Shaping an antibody Fv against the IPT/TIG domain of a glucanotransferase

The target is the IPT/TIG domain of cyclomaltodextrin glucanotransferase from Niallia circulans, an enzyme that turns starch into cyclodextrins.

Target sequence: PTIGHVGPMMAKPGVTITIDGRGFGSSKGTVYFGTTAVSGADITSWEDTQIKVKIPAVAGGNYNIKVANAAGTASNVYDNFE

Starting antibody Fv: VH: QVQLQESGPGLVKPSETLSLTCTVSGFSGKYYRDHWVRQAPGKGLEWLGVIKYTGFPLYNTPFTSRLTISVDTSKNQFSLKLSSVTAADTAVYYCARQTRNSFDHWGQGTLVTVSS VL: EIVLTQSPDFQSVTPKEKVTITCRASQSVEEFLHWYQQKPDQSPKLLIKHASTLVSGIPSRFSGSGSGTDFTLTINSLEAEDAATYYCQQTYEVPYTFGQGTKLEIK

Modelled complex:
């Protein structure tokens, strides 16, 4: 899986953001905000090229975004999300 | 202070490839995404696509088969190639840098005319 | 794709009057809507970000409001230099989109 874009680029916890890319697979996997894993209901949609995820309750700051598909295969690290 | 400058040929023949480069200076952060936007004469703004070197480019849907956006971080440049152009591709082309959620920095724009 | 519809398309306005421009989104963009000013033969210039935050260096007569789907740009006391075309833009999700523009002229 590969992440191409994450937007909005700066958002508060609870806002649903979009991760656009390729190779995510059709089965829901895991999204990481730094080391904080998000799965289940906070992933509001999961498609091979697009994931929508609610920002988890984490402290303010810059986070690296990573995606692991249902098989556990990890994406590139997409930096500079706040 | 951040400056963006578009460069490339102003006249392109139909069916050929439009090629532009944006050179960025005066920016020291890594908190950005780079975009191409165009504006046909007398018309509104049309977003073409985005790139950041840590990801692959994303394109507006009508352009996915013809548009290539690339980056050269060693030169602080990003580029646009649009293949198989027609008169409908005549426009002012802008590069823009998104530093947060808005396009804070724009180039001056360069007119590209598609004409035989 | 999120469509942004501005109103009006064109307005001729007397100096010192209040001008209101609206932008309606086809679906919620939350606060991720921005306003740009474009004068003839110039690139767009960011005025308002995140619906209501005035960009440093922009005159205080400009203001923005709204969230979700309905947004407004207000110029409280129009100056001659404000003659331009104004665009809203959403950056909530790609493809990023602009409104069709609102052209302001001075009577």
């Amino acid at each position: 899986p590969t992440i191409g874009h994450v937007g909005p680029m700066m958002a508060k916890p609870g806002v649903t953001i979009t991760i656009d890319g390729r190779g995510f697979g059709s089965s829901k996997g895991t999204v990481y905000f730094g080391t904080t894993a998000v799965s289940g209901a906070d992933i509001t949609s999961w498609e091979d090229t697009q994931i929508k995820v609610k920002i988890p309750a984490v402290a303010g700051g810059n986070y690296n975004i990573k995606v692991a598909n249902a098989a556990g295969t990890a994406s590139n690290v997409y930096d500079n999300f706040e | 202070q951040v400056q963006l400058q578009e460069s490339g040929p102003g006249l392109v023949k139909p069916s050929e490839t439009l090629s532009l480069t944006c050179t960025v200076s005066g920016f020291s952060g890594k908190y950005y995404r780079d975009h191409w936007v165009r504006q046909a004469p007398g018309k509104g703004l049309e977003w073409l696509g985005v790139i950041k070197y840590t990801g692959f480019p994303l394109y507006n849907t009508p352009f996915t088969s013809r548009l290539t956006i690339s980056v050269d971080t060693s030169k602080n440049q990003f580029s646009l190639k649009l293949s198989s152009v027609t008169a409908a591709d005549t426009a002012v082309y802008y590069c823009a840098r998104q530093t947060r959620n808005s396009f804070d920095h724009w180039g001056q724009g360069t007119l590209v005319t598609v004409s035989s | 794709e999120i469509v942004l519809t501005q109103s009006p398309d064109f307005q001729s306005v007397t100096p010192k009057e209040k001008v209101t421009i609206t932008c309606r989104a086809s679906q919620s963009v939350e606060e991720f809507l921005h306003w740009y000013q474009q004068k003839p033969d110039q690139s767009p210039k960011l005025l308002i970000k995140h619906a209501s935050t005035l960009v440093s260096g922009i005159p205080s007569r400009f203001s923005g409001s709204g969230s979700g789907t309905d947004f407004t740009l207000t110029i409280n006391s129009l100056e001659a230099e404000d003659a331009a075309t104004y665009y809203c833009q959403q950056t909530y999700e790609v493809p990023y989109t602009f409104g069709q523009g609102t052209k302001l002229e001075i009577k």

The site spans strand residues, including Gly4, His5, Val15, Thr16, Asp20 and Lys52, and loop residues, including Pro8, Met9, Met10, Tyr78 and Asn80. Binder residues always carry VH or VL, and unlabelled residues belong to the target. Numbering is sequential along each chain.

All structures here are computed, and every gain or loss in binding is a model's prediction, with nothing measured. Each round alters the parent sequence, meaning the best design so far, and its changes carry forward only if the prediction improves.

Should VH R33H be a priority when choosing binders to make? Yes, predicted binding rises. VH Arg33, in CDR-H1, lies against Met9 and Tyr78 and hydrogen bonds to the latter. Histidine keeps that bond and the Met9 contact, settles against His5, and adds hydrogen bonds to His5 and Asn80. A compact polar ring seems to suit this spot better than a long, charged chain. The change enters the parent sequence.

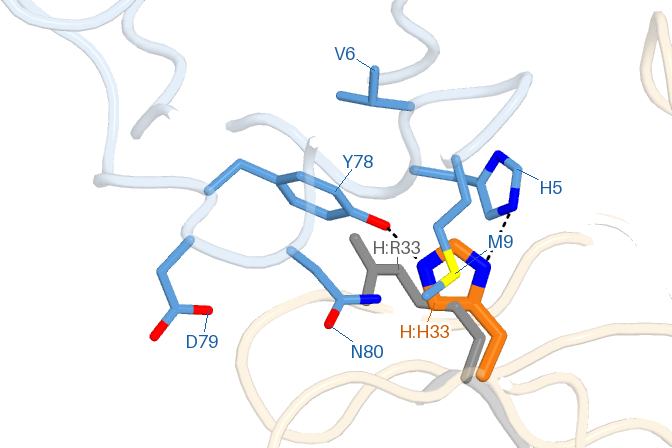
VH R33H near His5, Met9, Tyr78 and Asn80, with the old side chain gray, the new one orange and target residues blue. Only one of the repeated predictions is pictured each time, with dashes for its possible hydrogen bonds; the description keeps to bonds found in a majority of the models.

Does VH T54S help, hurt or make no difference? It hurts predicted binding. VH Thr54, in CDR-H2, only grazes Asn76, Val77 and Asp79, and serine makes no lasting contact. VH Tyr53 gains a hydrogen bond to Asp79, but VH Phe56 loses Thr2 and Ile3. Threonine's extra methyl group may help position the loop.

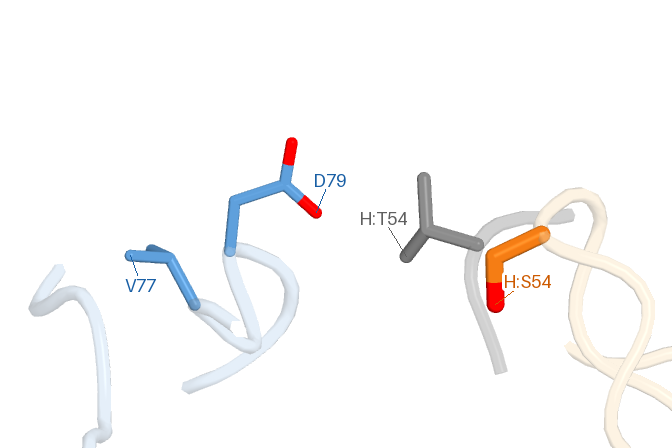
VH T54S beside Val77 and Asp79.

Could VH H33Y with VL V55L boost affinity? No, it is expected to stay level. Tyrosine still meets His5 and Met9 and bonds to Tyr78, while trading hydrogen bonds with His5 and Asn80 for bonding to the Val6 backbone. Another polar ring apparently does a similar job. VL position 55, in CDR-L2, stays clear of the target with either side chain.

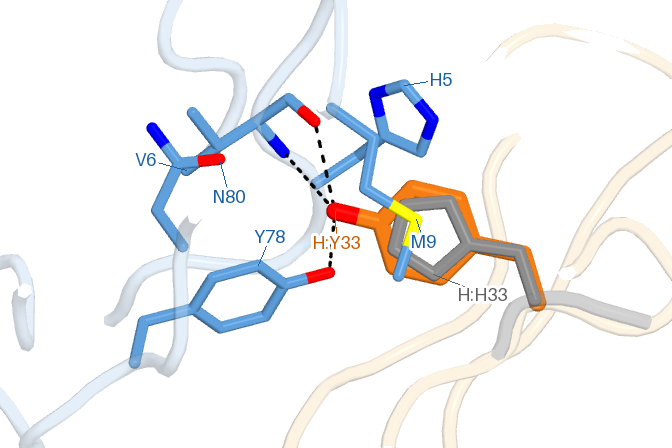
VH H33Y among His5, Val6, Met9, Tyr78 and Asn80.

Does VH L58F make a better or a worse binder? A worse one, by prediction. VH Leu58, in CDR-H2, rests against His5 and Asp20, whereas phenylalanine reaches only Asp20. VL Tyr96 picks up His5, but VH Val50 loses it, and VH His33 no longer bonds to Tyr78. The bulky, rigid ring probably unsettles the fit around His5.

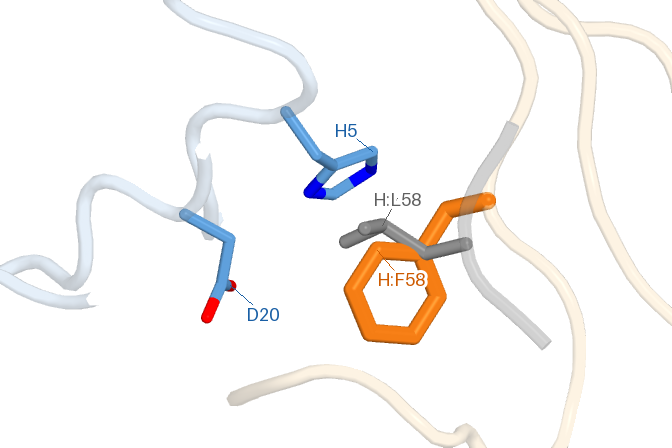
VH L58F beside His5 and Asp20.

If VH K52V and VL E30Y are made, does binding suffer? No, it is predicted to improve. In CDR-H2, VH Lys52 gives up a salt bridge to Asp79 and contact with Tyr78 and Asn80, and the valine joins the side chains around His5. In CDR-L1, VL Glu30 only skims Val15 and Thr16, while tyrosine lies against Val15. Better nonpolar packing may explain the gain, though neither change is tested alone. Both enter the parent sequence.

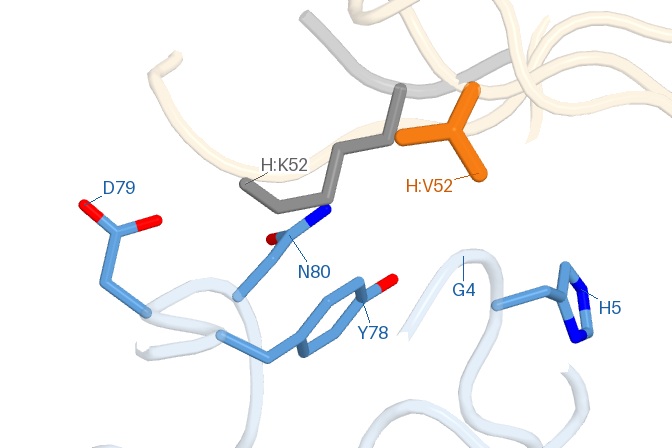
VH K52V with His5, Tyr78, Asp79 and Asn80.

Does VL Y30R with VL E93Q deserve priority? No, predicted binding falls sharply. The pair removes the ring against Val15 and the negative charge that VL Glu93, in CDR-L3, offers to target Lys52. A more positive surface near that lysine could be unfavorable, but the variant cannot be placed reliably, so its contacts are unknown.

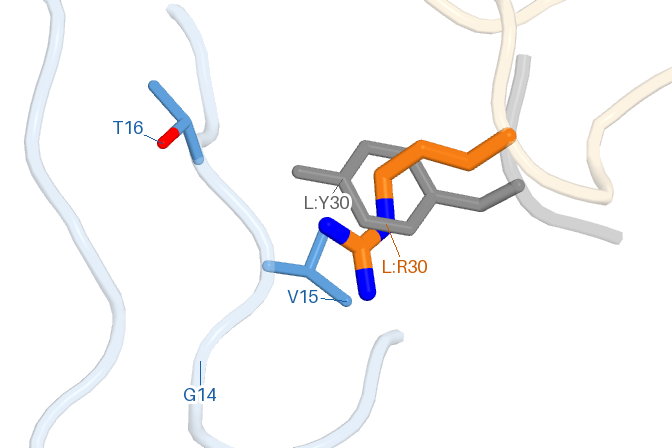
VL Y30R near Gly14, Val15 and Thr16.

Is VL Y30D with VL E93S helpful, harmful or neutral? Harmful to modelled binding. Aspartate hardly reaches Val15, which the tyrosine covers, and serine cannot keep the salt bridge to target Lys52. VL Phe32 gains Val15, but VL Tyr92 loses its packing against Pro8 and Thr16. Either the missing charge pair or the looser packing could be responsible.

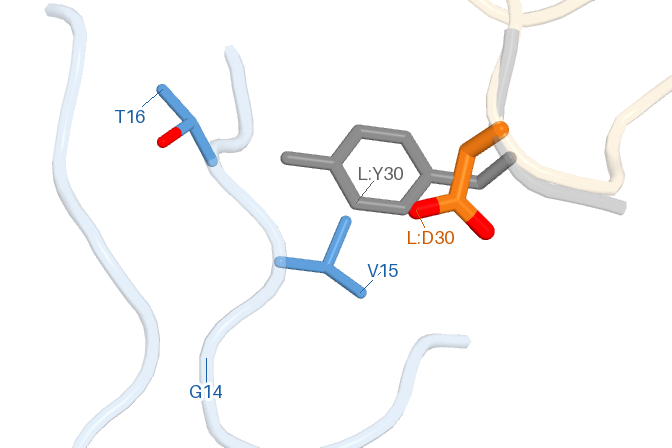
VL Y30D near Gly14, Val15 and Thr16.

Could VH Y32T with VH L58Q strengthen binding? No, the prediction stays about level. Glutamine keeps leucine's contact with His5 and Asp20 and adds hydrogen bonds to them, so a flexible polar chain appears to fit. In CDR-H1, threonine loses the faint contact of VH Tyr32 with Met9 and Asn80. Losses elsewhere, including VH Gln98 against Met9, may offset the new bonds.

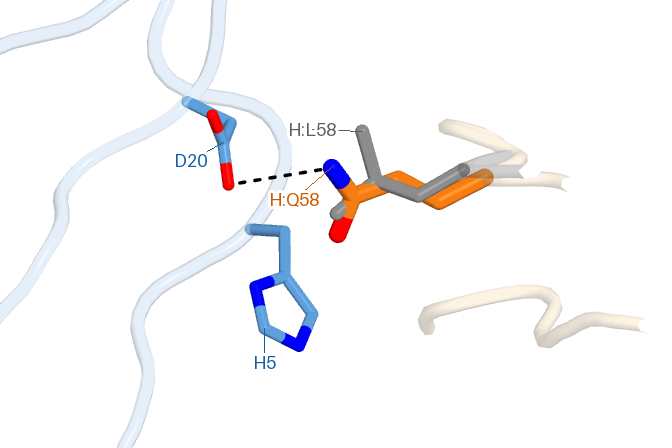
VH L58Q beside His5 and Asp20.

Is the binder better or worse with VH H33R and VH V52E? It is predicted to be worse. Arginine keeps histidine's packing and its Tyr78 bond, but bonds to the Val6 backbone in place of His5. Glutamate touches His5, as valine does, and adds hydrogen bonds to His5 and Tyr78. These contacts do not explain the decline, though burying charged groups may cost more than the bonds repay.

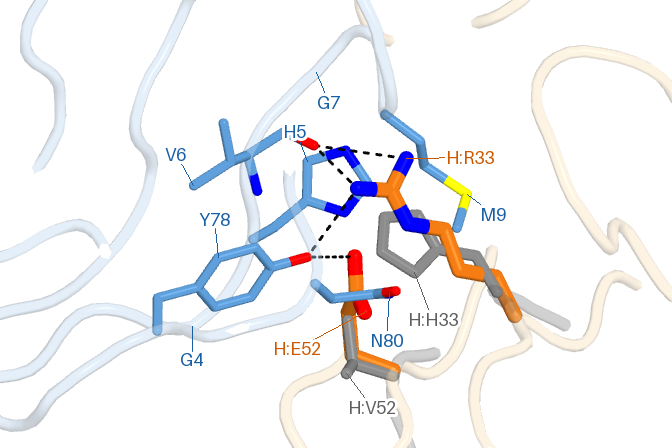
VH H33R and VH V52E around His5, Val6, Met9 and Tyr78.

Would binding suffer with VH F56R and VL Y30G? Yes, the predicted loss is large. VH Phe56, in CDR-H2, spreads across Gly4, His5, Asp20, Gly21 and Arg22, where the glycines leave room for a flat ring. Arginine would bring positive charge near Arg22, and glycine at VL position 30 has no side chain for Val15. The variant's placement is too uncertain to confirm either explanation.

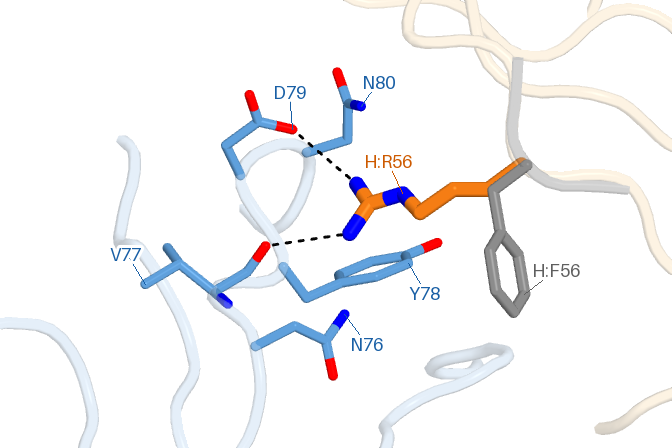
VH F56R near target residues Asn76 to Asn80, with the parent overlaid on the variant's pose.

Should VH Q98Y with VL Y30E move up the queue? There is no particular reason, as predicted binding is about unchanged. Tyrosine takes over glutamine's contact with Met9 in CDR-H3, and glutamate still reaches Val15. VH Asn101 loses its backbone hydrogen bonds, while VH Arg100 trades a salt bridge to Glu82 for contacts with Met9 and Asn62. VL Tyr30 thus appears dispensable, at least in this pairing.

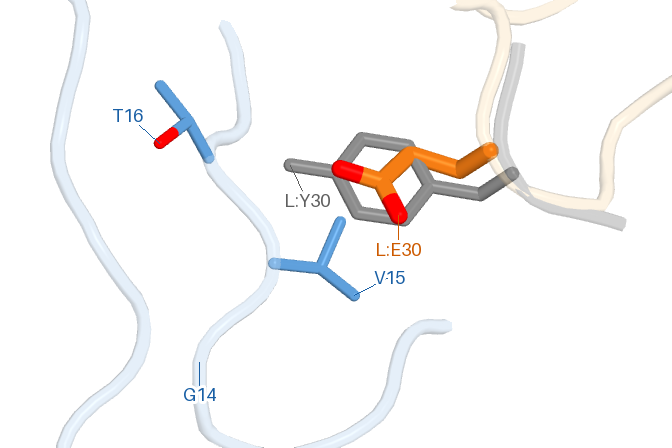
VL Y30E near Gly14, Val15 and Thr16.

Do VH Y31N and VH P57A help, hurt or do neither? They help predicted binding. VH Tyr31, in CDR-H1, leans on Asp79 and Asn80 and bonds to the Asp79 backbone, whereas asparagine merely brushes Met9 and Asn80. VH position 57, in CDR-H2, has no stable contact before or after. Although VL Phe32 gains Val15, the contacts offer no clear explanation, and the credit cannot be divided. Both changes join the parent sequence.

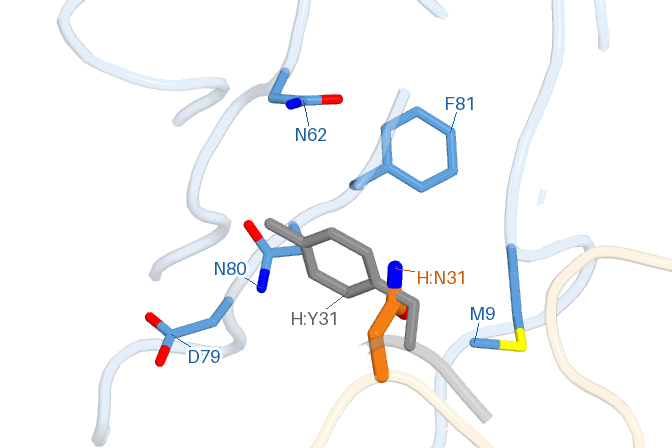
VH Y31N with Met9, Asn62, Asp79 and Asn80.

Could VH F56N raise affinity? No, it is expected to lower it greatly. Of the patch beneath the phenylalanine, asparagine keeps only Gly4, losing His5, Asp20, Gly21 and Arg22. VH Val50 also parts from His5, and new hydrogen bonds elsewhere, to Asp79 and Asn80, do not compensate. Because this change stands alone, it is good evidence that the broad ring matters.

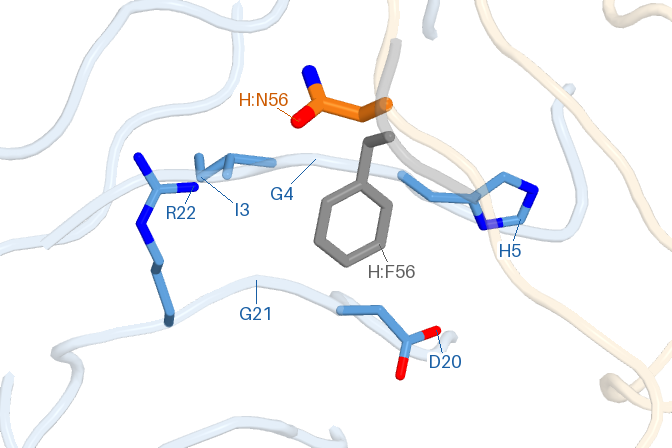
VH F56N over Gly4, His5, Asp20, Gly21 and Arg22.

Do VH F56S and VH N101V yield a better or a worse binder? A worse one, as modelled. Serine bonds to the Gly4 backbone but abandons the rest of the ring's footprint. In CDR-H3, valine still touches Met10 but lacks the amide with which VH Asn101 bonds to the Met9 and Met10 backbone. Neighboring contacts with His5 also fall away, so both changes may contribute.

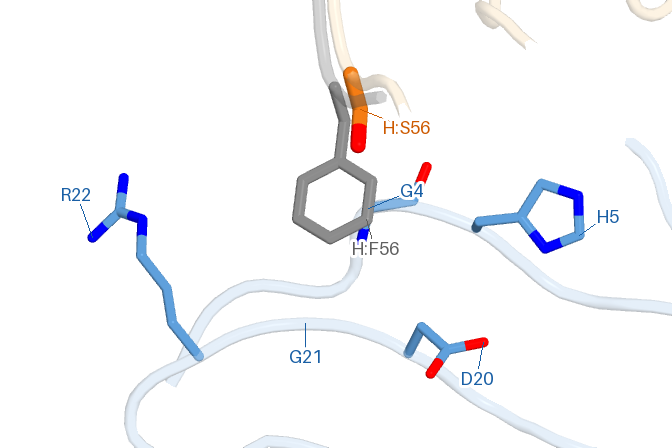
VH F56S over Gly4, His5, Asp20, Gly21 and Arg22.

If VH L58K and VL E93D are made, does binding suffer? No, it is predicted to hold steady. Lysine gives up leucine's contact with His5 and forms a salt bridge with Asp20, plausibly an even trade. Aspartate preserves the bridge to target Lys52, suggesting that charge matters more than length at VL position 93.

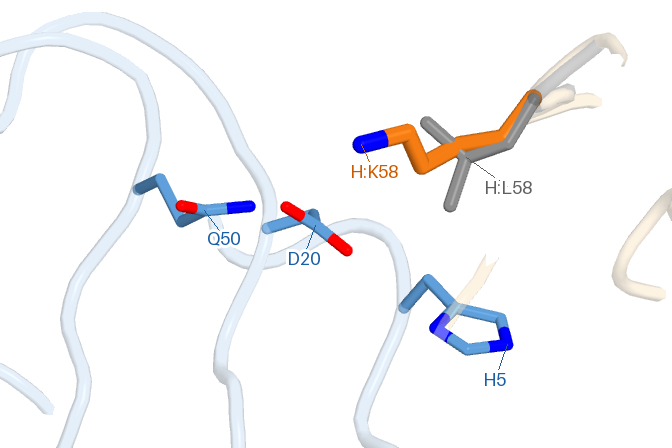
VH L58K with His5, Asp20 and Gln50.

Is VH N101F with VL Y92T worth prioritizing? No, computed binding drops steeply. Phenylalanine stays against Met10 but cannot make asparagine's hydrogen bonds to the backbone. VL Tyr92, in CDR-L3, rests on Pro8 and Thr16 and bonds to the Thr16 backbone, whereas the shorter threonine scarcely reaches Gly7 and Pro8. Weakening an anchor on each chain at once probably accounts for the drop.

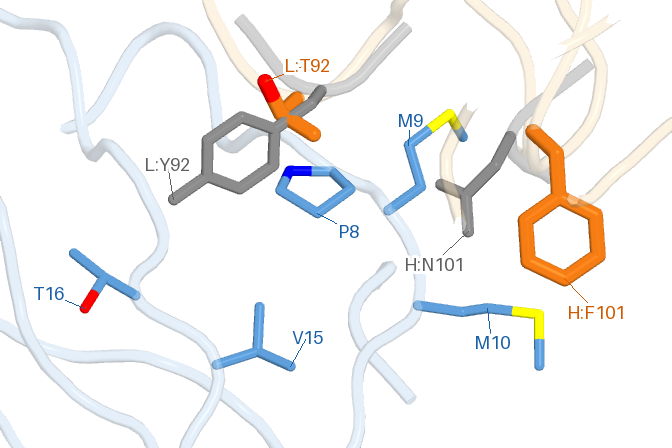
VL Y92T and VH N101F around Pro8, Met9, Met10 and Thr16.

How do VH H33Y and VH V52A rate: helpful, harmful or neutral? Neutral, by prediction. Tyrosine again keeps the packing against His5 and Met9 and the Tyr78 bond, while bonding to the Val6 backbone in place of His5. Alanine loses valine's hold on His5 and only brushes Gly4. The larger ring may make up for its smaller neighbor.

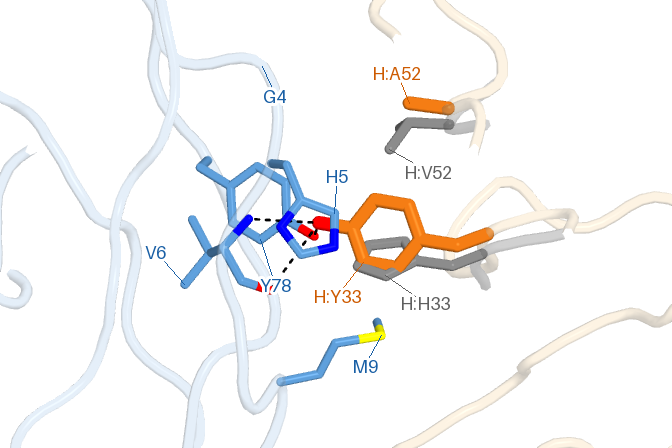
VH H33Y and VH V52A around Gly4, His5, Val6, Met9 and Tyr78.

Could VH H33R with VH V52S boost binding? No, predicted binding decreases. Arginine holds Tyr78 but loses histidine's contacts with His5 and Met9. Serine leaves His5 for a glancing touch on Gly4, and VH Val50 loses His5 too. Uncovering that residue is a plausible cause, and the result agrees with the other rounds in favoring a ring over arginine at VH position 33.

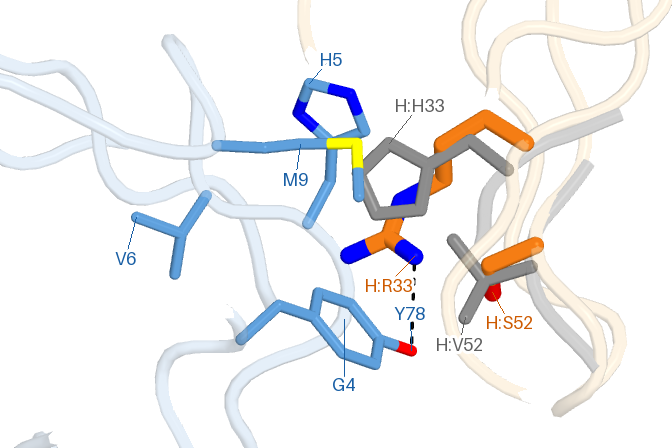
VH H33R and VH V52S around Gly4, His5, Val6, Met9 and Tyr78.

The best design overall carries VH Y31N, VH R33H, VH K52V, VH P57A and VL E30Y. It is predicted to bind far better than the starting Fv, with moderate confidence in the modelled interface.

Final sequence: VH: QVQLQESGPGLVKPSETLSLTCTVSGFSGKNYHDHWVRQAPGKGLEWLGVIVYTGFALYNTPFTSRLTISVDTSKNQFSLKLSSVTAADTAVYYCARQTRNSFDHWGQGTLVTVSS VL: EIVLTQSPDFQSVTPKEKVTITCRASQSVYEFLHWYQQKPDQSPKLLIKHASTLVSGIPSRFSGSGSGTDFTLTINSLEAEDAATYYCQQTYEVPYTFGQGTKLEIK

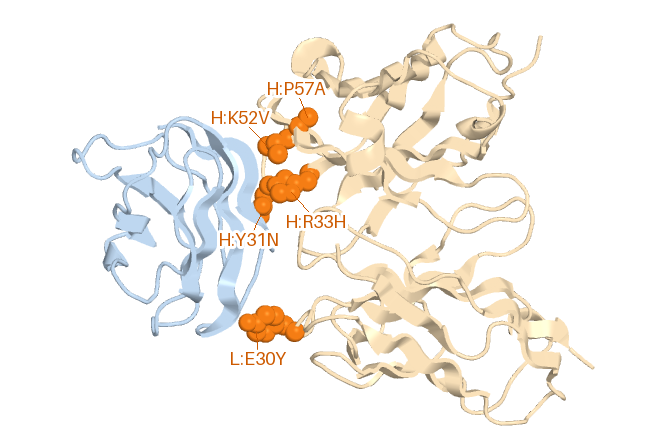
The whole final complex, with the target pale blue, the binder pale orange and side chains that differ from the start as orange spheres.

Against this target, the predictions favor a binder that encloses His5 and covers the glycine patch beside it. That means phenylalanine at VH position 56, a polar ring such as histidine or tyrosine at VH position 33, and a small nonpolar side chain at VH position 52. VH position 58 suits leucine and, in the pairings tried, tolerates glutamine or lysine.

Around that core, the predictions favor the amide of VH Asn101 against the Met9 and Met10 backbone, the ring of VL Tyr92 over Pro8 and Thr16, and an acid at VL position 93 facing target Lys52, although these preferences rest on paired changes. They argue against arginine at VH position 33, serine at VH position 54, phenylalanine at VH position 58 and, most clearly, a small polar side chain in place of VH Phe56.